Scientist: The target is an adhesin from Bacillaceae, with this sequence: MYITDEAKQLLEKSGVVGIRLYTVPNSNDGPQIALAIDEPHEFDRVQTIKGIKVAFDPSVTGTEILTLDKEENENGVGLVLTGPGSYS

The starting design is a 76-residue minibinder: SKEEEERAKRYAMLKKILKRMEKKLEELKKDPDAKVFNVAEAFFNDKGKPIAYIADTIEEYEKIINYYKKLLKALQ

The two are predicted to dock like this:
Amino acid sequence: MYITDEAKQLLEKSGVVGIRLYTVPNSNDGPQIALAIDEPHEFDRVQTIKGIKVAFDPSVTGTEILTLDKEENENGVGLVLTGPGSYS
Amino acid sequence: SKEEEERAKRYAMLKKILKRMEKKLEELKKDPDAKVFNVAEAFFNDKGKPIAYIADTIEEYEKIINYYKKLLKALQ
Repeated sequence: MYITDEAKQLLEKSGVVGIRLYTVPNSNDGPQIALAIDEPHEFDRVQTIKGIKVAFDPSVTGTEILTLDKEENENGVGLVLTGPGSYS
Repeated sequence: SKEEEERAKRYAMLKKILKRMEKKLEELKKDPDAKVFNVAEAFFNDKGKPIAYIADTIEEYEKIINYYKKLLKALQ
């Protein structure tokens, strides 16, 4: 998983020291990955990426090609996960 | 149908996210000195580009909750 400079700056500005990725159960159209500001769970795989602690629930796969990026719109500013198909 | 199943799963997940956010909002209101540094939970896929919004204040957090409530209604 990659983290952009923009996403890193957003997390640091907000005082976020770590995030957790997990899956929504029963997805039929590919992985539905959710993101939360949360402490690692017992069986999470924890990795530091660009200085950000990222905890992966055991159900999370295929993140090697995903990028965590900043997104801003009329509703606010936040984080998105993008992959090769997300730019089309 | 597959489309109805997909919508039902999005509805259930967004409902779970809203539950966690509303619980957190109540905790923040009990401790007004607490800092709000939260990413709103969202599921990520190639549909609709969901955003995990970050709020720095209770007011910002309430706006995100209200936005997610609107999304939840649209999924019914």

Where do they meet?

Colleague: The binder's A42 and F44, in a loop, form backbone hydrogen bonds with target L35 and I33. Its short strand and the adjoining I54 run along target V77 to V80, with I54 also reaching target L10. These structures and every change in binding are computed predictions, unconfirmed by experiment.

Scientist: What does E6->I do? In the binder's first helix, E6 only grazes target N28.

Colleague: Predicted binding is stronger, making this the best design so far. I6 lies against target P25, N26 and S27. Several contacts shift elsewhere, so that packing may not be the cause.

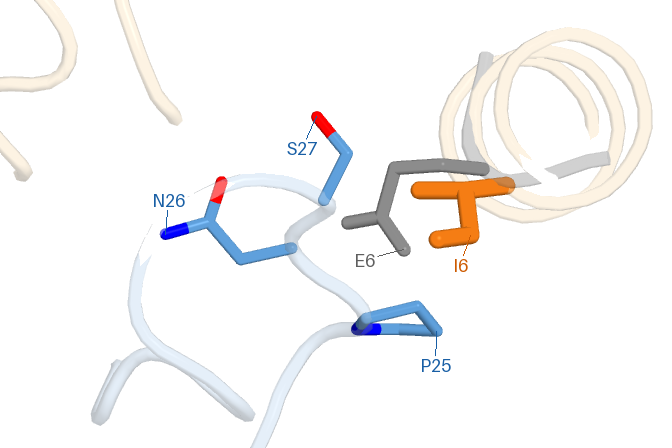
E6->I beside target P25, N26 and S27, with the old side chain gray, the new one orange and target residues blue. In every panel, a dashed line is a polar contact in that particular model; the text counts only contacts that most of the models share.

Scientist: And Y53->Q? This strand tyrosine hydrogen-bonds to target N73 and rests against N73, N75 and G76.

Colleague: The variant is far inferior by the score, so Y53 stays. No reliable bound arrangement emerges. Flexible glutamine probably cannot replace the broad ring against that target loop.

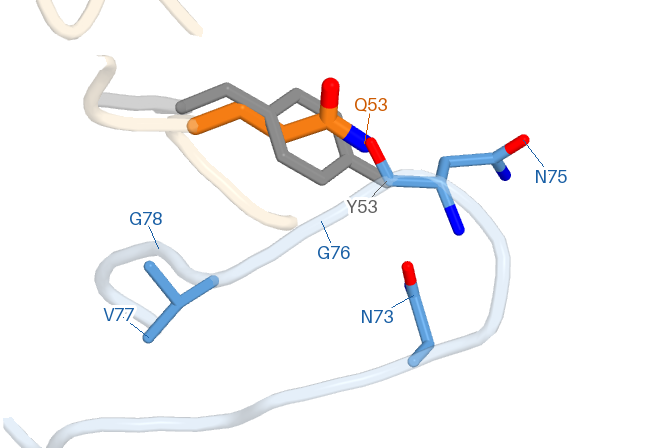
Y53->Q with target N73, N75 and G76.

Scientist: What about E5->L/K9->R/A40->P/I51->F? E5 has no lasting contact, K9 touches target P25, A40 bonds to the backbone of target I37, and I51 skims the target around E71 and V80.

Colleague: This is a better predicted binder, and all four replacements carry forward. F51 covers target E71, G78, L79 and V80, while L5 stays free, R9 keeps P25 and P40 only brushes I37. Binder N45 gains a hydrogen bond to target E71. The larger ring plausibly helps, though its effect is not isolated.

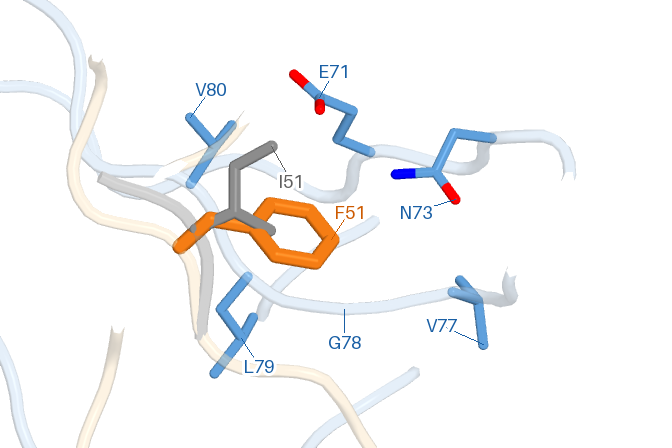
I51->F with target E71, G78, L79 and V80.

Scientist: The binder's loop residue F44 now leans on target Q32. How does F44->H fare?

Colleague: It is predicted to weaken binding, so F44 remains. Histidine keeps the contact and hydrogen-bonds to Q32, but binder G48 loses its own bond to that residue. Trading one bond for another may not repay the loss of a hydrophobic ring.

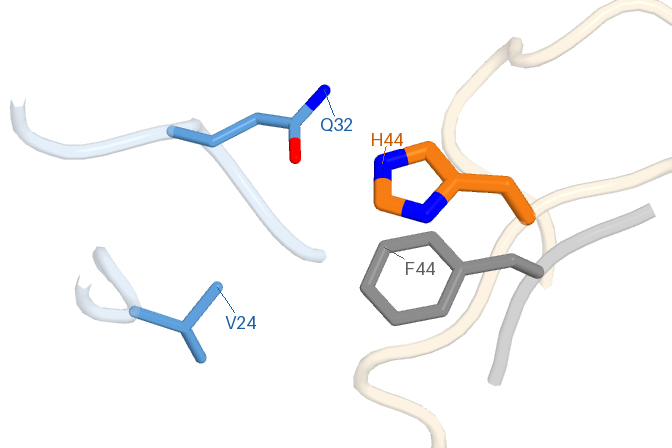
F44->H with target V24 and Q32.

Scientist: What happens with N45->D, at the loop residue that hydrogen-bonds to target E71?

Colleague: Predicted binding is weaker, and N45 is retained. D45 finds no stable partner, although binder K49 forms a salt bridge with E71. Aspartate lacks the amide's hydrogen-bond donor and probably repels the glutamate.

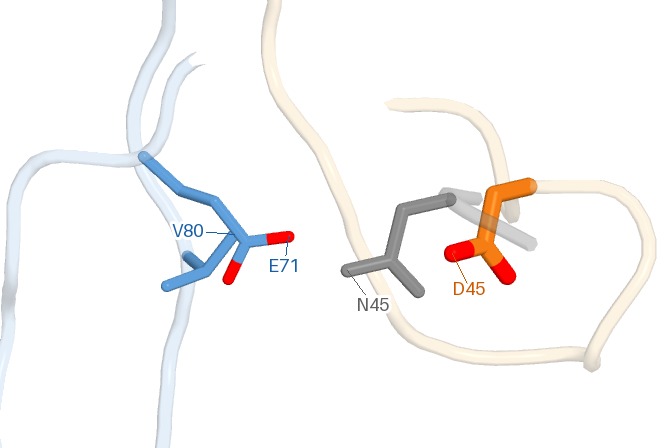
N45->D with target E71 and V80.

Scientist: And I54->H? Just past the binder's strand, I54 sits against target L10, I37 and L79, with a backbone bond to V77.

Colleague: That gives a far poorer predicted binder, so I54 stays. Histidine keeps the backbone bond and L10, and hydrogen-bonds to target S14, but loses I37 and L79. A polar ring seems ill suited to this hydrophobic cluster.

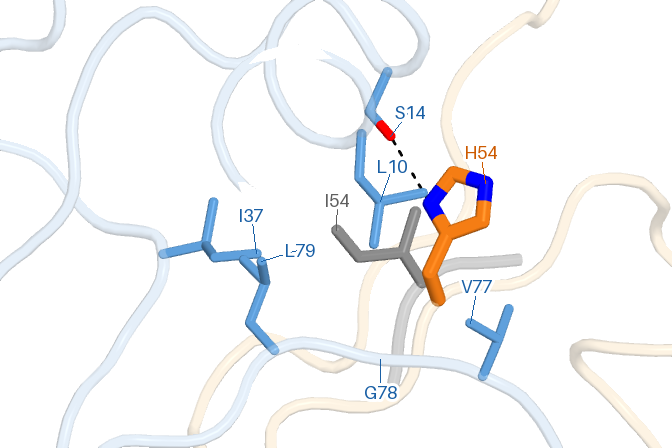
I54->H with target L10, S14, I37 and L79.

Scientist: Binder I6 now touches only target S27. What does the reversal I6->E do?

Colleague: The score is essentially unchanged, and I6 stays. Glutamate hydrogen-bonds to S27, including its backbone, perhaps offsetting the lost packing. Isoleucine's earlier advantage does not show in this background.

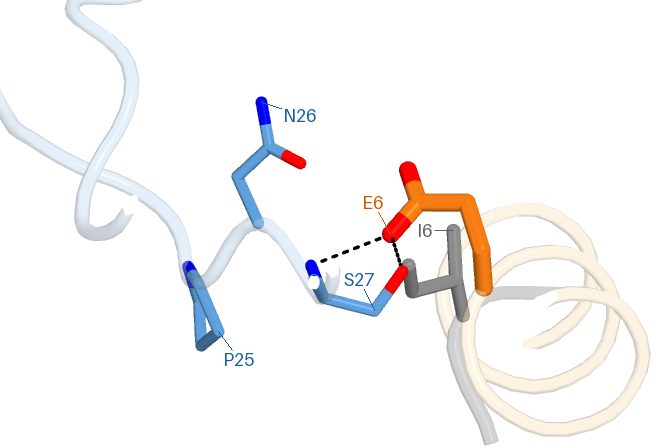
I6->E with target P25, N26 and S27.

Scientist: How about R9->I/V39->N/P50->L/Y53->V? R9 touches target P25, and V39 grazes target I37. P50 meets target A34 and L81, with a backbone bond to the latter, and Y53 covers the target's N73 loop.

Colleague: Predicted binding is far weaker, and none is kept. The binder cannot be placed reliably, so new contacts are unknown. Losing the ring at 53 is a plausible cause, as with glutamine, but the other replacements may contribute.

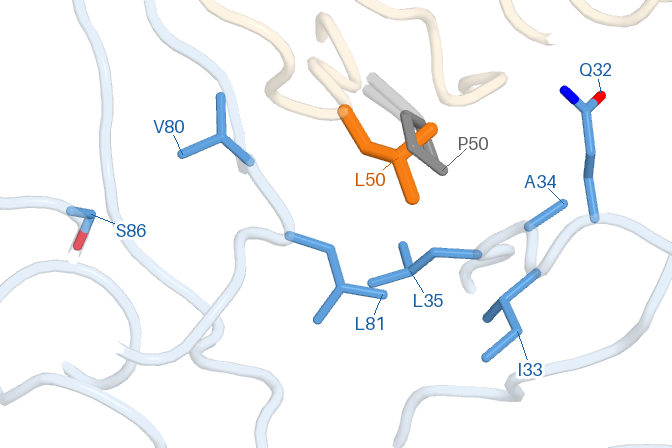
P50->L with target A34, V80 and L81.

Scientist: What of K2->Q/A42->I/G48->T/A52->E? K2 brushes target S27, and G48's backbone bonds to target Q32. A42 and A52 both touch target L35 and form backbone bonds with L35 and L79, respectively.

Colleague: By the score it is far inferior, and it is dropped. The binder shifts, and Q2, I42 and T48 make no lasting contact, while E52 keeps alanine's partners. Bulk in the loop or a charge beside leucine could be responsible.

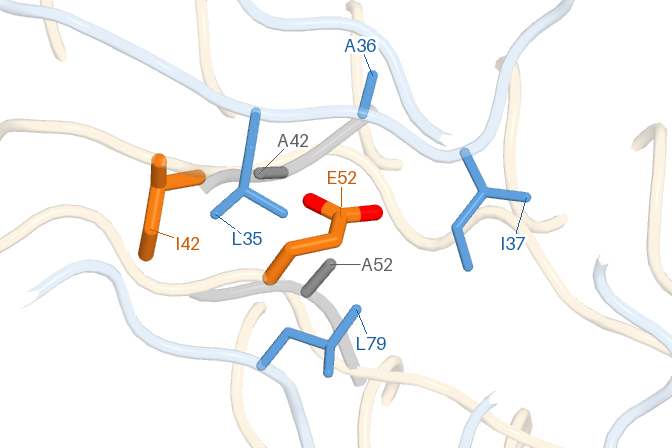
A52->E and A42->I with target L35, I37 and L79.

Scientist: And D46->K/A52->V/Y53->F/T57->D? Loop residues D46 and T57 have no regular partners, A52 meets target L35 and L79, and Y53 still bonds to target N73.

Colleague: The combination is predicted to strengthen binding and becomes the best design so far. K46 forms a salt bridge with target E74, and V52 nestles against target L35, I37 and L79, keeping its backbone bond. F53 retains target N75 and G76 without the N73 bond, and D57 stays free. Charge pairing and fuller packing are likely contributors, but cannot be separated.

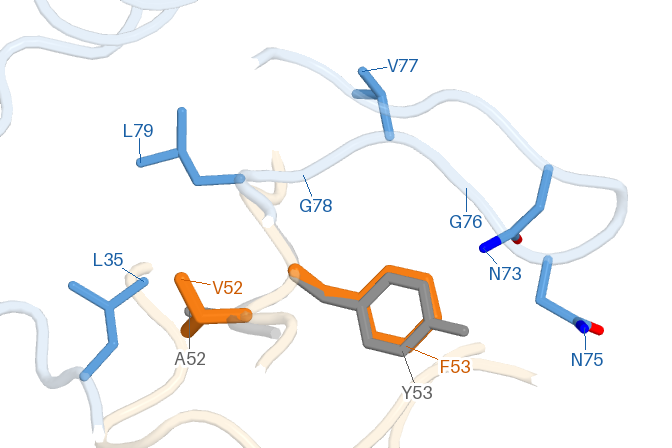
Y53->F and A52->V with target L35, N75, G76 and L79.

Scientist: What does A42->G do, given that this alanine both touches target L35 and bonds to its backbone?

Colleague: Predicted binding is about the same, so A42 remains. Glycine loses the packing but keeps the bond, suggesting that the backbone matters more than the methyl group.

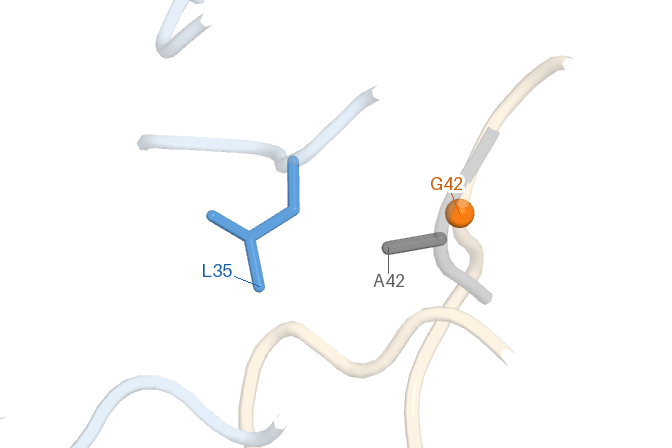
A42->G with target L35.

Scientist: How does R9->T/P40->V/A42->V/K49->Y compare? R9 currently touches target S27, P40 and A42 form backbone bonds with target I37 and L35, and K49 lies on target V80.

Colleague: It is a much poorer predicted binder and is set aside. T9 skims target P25 and N26, V42 touches A34 and L35, and Y49 spreads over V80, T82 and S86. However, both backbone bonds disappear, perhaps because the branched valines distort the binder's loop.

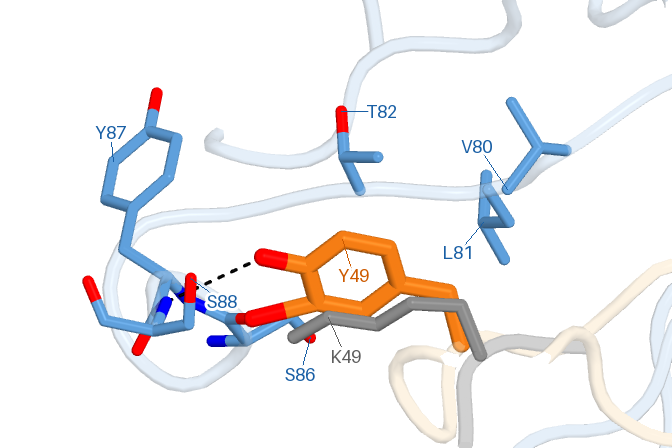
K49->Y with target V80, T82 and S86.

Scientist: And P40->A/F51->I/V52->A/F53->Y? P40 bonds to target I37. Along the binder's strand, F51 covers target E71 and G78 to V80, V52 meets L35, I37 and L79, and F53 touches N75 and G76.

Colleague: This is predicted to weaken binding greatly and is not adopted. There is no dependable complex to inspect. All four restore starting residues, so the sharp drop may reflect thinner packing at 51 and 52 combined with a looser loop.

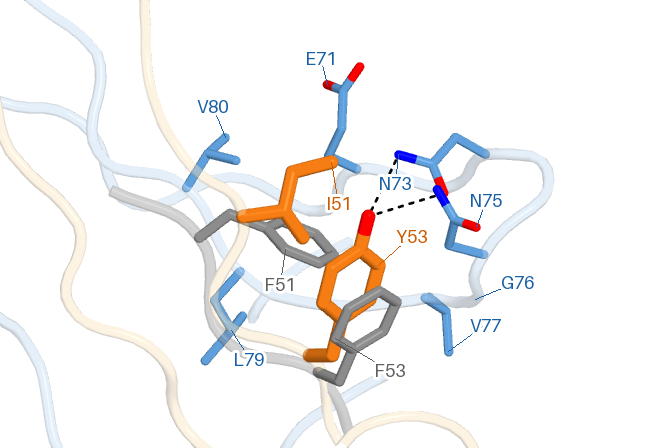
F51->I and F53->Y with target E71, N75, G76 and V80.

Scientist: What about V39->P, where the loop valine only grazes target I37?

Colleague: It is superior by the score and becomes the best design so far. Proline also only grazes I37, so the contacts do not explain the gain. It may stiffen the loop in a useful shape.

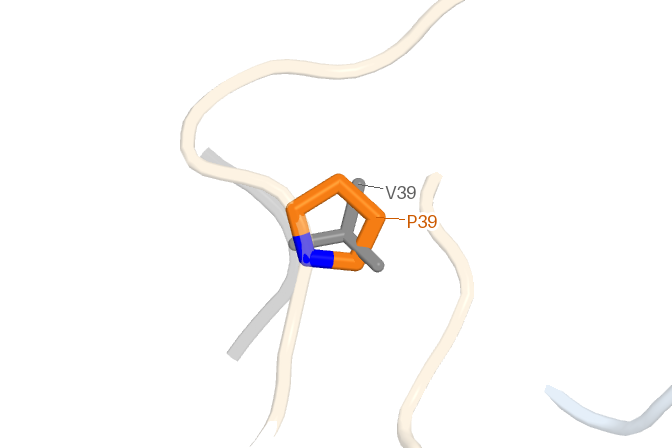
V39->P, with no target residue near enough to be drawn.

Scientist: How does N38->G/P40->D/K49->E/F51->A fare? N38 and P40 engage target I37, K49 lies along target V80, T82 and Y87, and F51 covers the target patch around E71 and L79.

Colleague: Predicted binding is much weaker, so nothing carries forward. G38 loses contact, D40 loses the backbone bond, and E49 and A51 pack only against V80. E49 also puts negative charge near E71. Lost packing and repulsion probably both count.

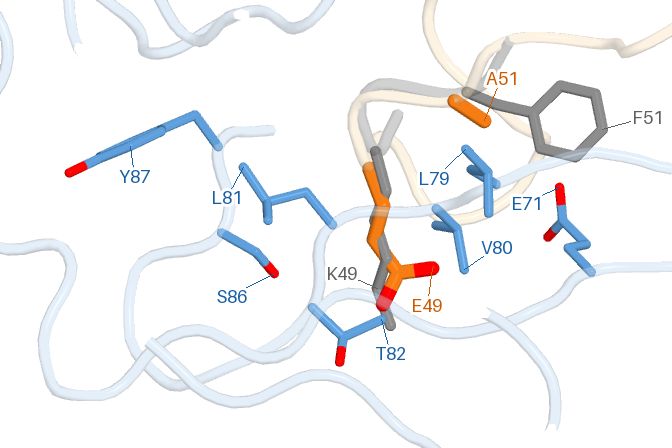
F51->A and K49->E with target E71, L79, V80 and Y87.

Scientist: And P40->A/F44->D/F51->I/Y67->F? P40 and F51 have those same partners, F44 touches target N26 and Q32, and Y67, in the second helix, touches target N75.

Colleague: The variant is far inferior by the score and is discarded, with no trustworthy placement of the binder. It shares P40->A/F51->I with an earlier sharp decline, though exchanging the ring at 44 for a charge could also hurt.

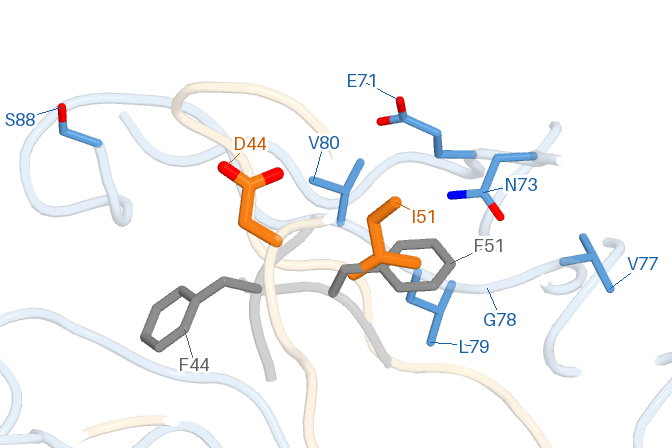
F51->I and F44->D with target E71, G78, L79 and V80.

Scientist: The binder's loop residue D56 forms a salt bridge with target K13. What does D56->I do?

Colleague: Predicted binding hardly moves, and D56 stays. Isoleucine makes no persistent contact, so the bridge appears to add little, as is common for charge pairs exposed to water.

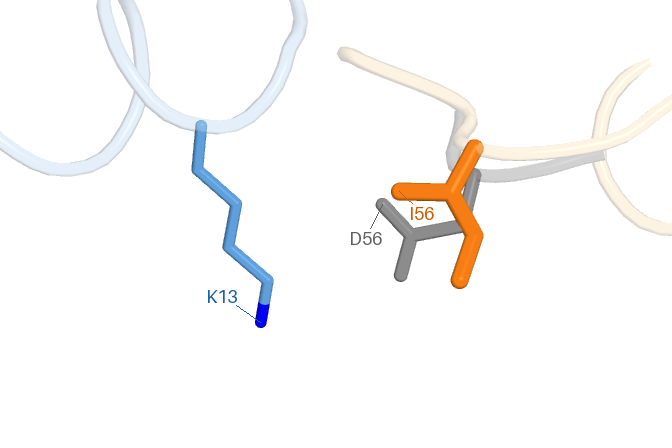
D56->I with target K13.

Scientist: What about N45->D/K49->R/V52->A/F53->Y? N45 bonds to target E71, K49 touches target V80, T82 and Y87, V52 meets target I37 and L79, and F53 rests on target N75 and G76.

Colleague: It is a poorer predicted binder and is not kept. R49 gains a salt bridge with E71, and Y53 bonds to target N73 again. But D45 sits near E71's like charge, and A52 keeps only its backbone bond. Those costs seem to outweigh the gains, consistent with N45->D alone.

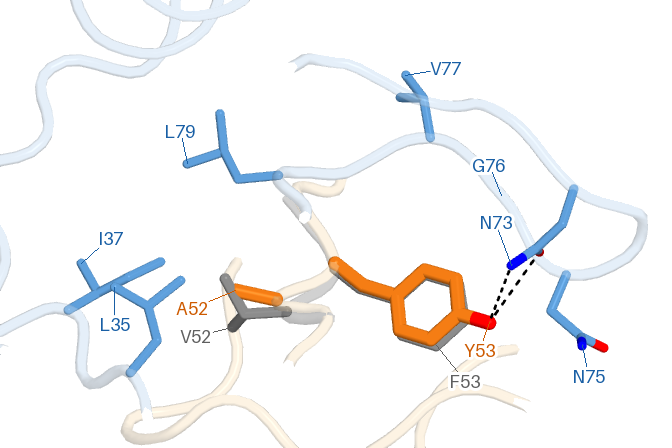
F53->Y and V52->A with target I37, N73, N75 and L79.

Scientist: Which design is best overall?

Colleague: The one carrying E5->L/E6->I/K9->R/V39->P/A40->P/D46->K/I51->F/A52->V/Y53->F/T57->D. Its predicted binding is far stronger than the starting design's, and its interface is modelled with confidence.

Its sequence is: SKEELIRARRYAMLKKILKRMEKKLEELKKDPDAKVFNPPEAFFNKKGKPFVFIADDIEEYEKIINYYKKLLKALQ

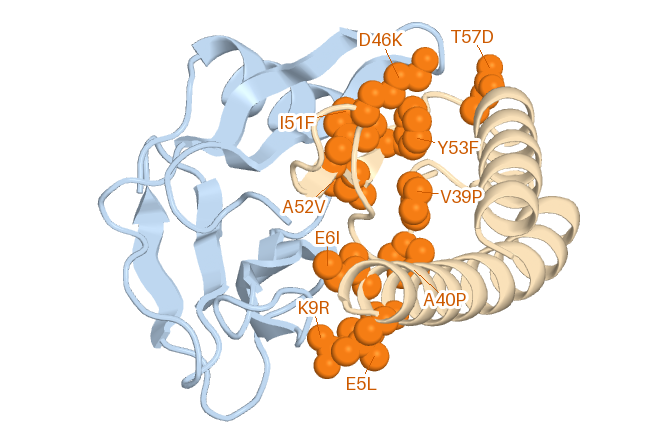
The whole final complex, with the target pale blue, the binder pale orange and side chains that differ from the start as orange spheres.

Scientist: So what does this target want from a binder?

Colleague: The predictions favor two stretches of backbone pairing: binder 40 and 42 with target I37 and L35, and binder 50, 52 and 54 with target L81, L79 and V77. Around them, single replacements support hydrophobic isoleucine at 54, an aromatic ring at 53, phenylalanine at 44, a neutral hydrogen-bond donor at 45 and proline at 39. Position 42 appears to suit a small residue, either alanine or glycine.

The predictions also favor binder P40, F51, V52 and a positive K46 opposite target E74, though only as parts of combinations. Binder positions 6 and 56 look more tolerant. The things to avoid are acidic residues near target E71, a polar side chain against target L10 and L79, smaller side chains at binder 51 to 53, and probably branched bulk at 42. An added hydrogen bond is not expected to rescue a replacement that gives up the central hydrophobic packing.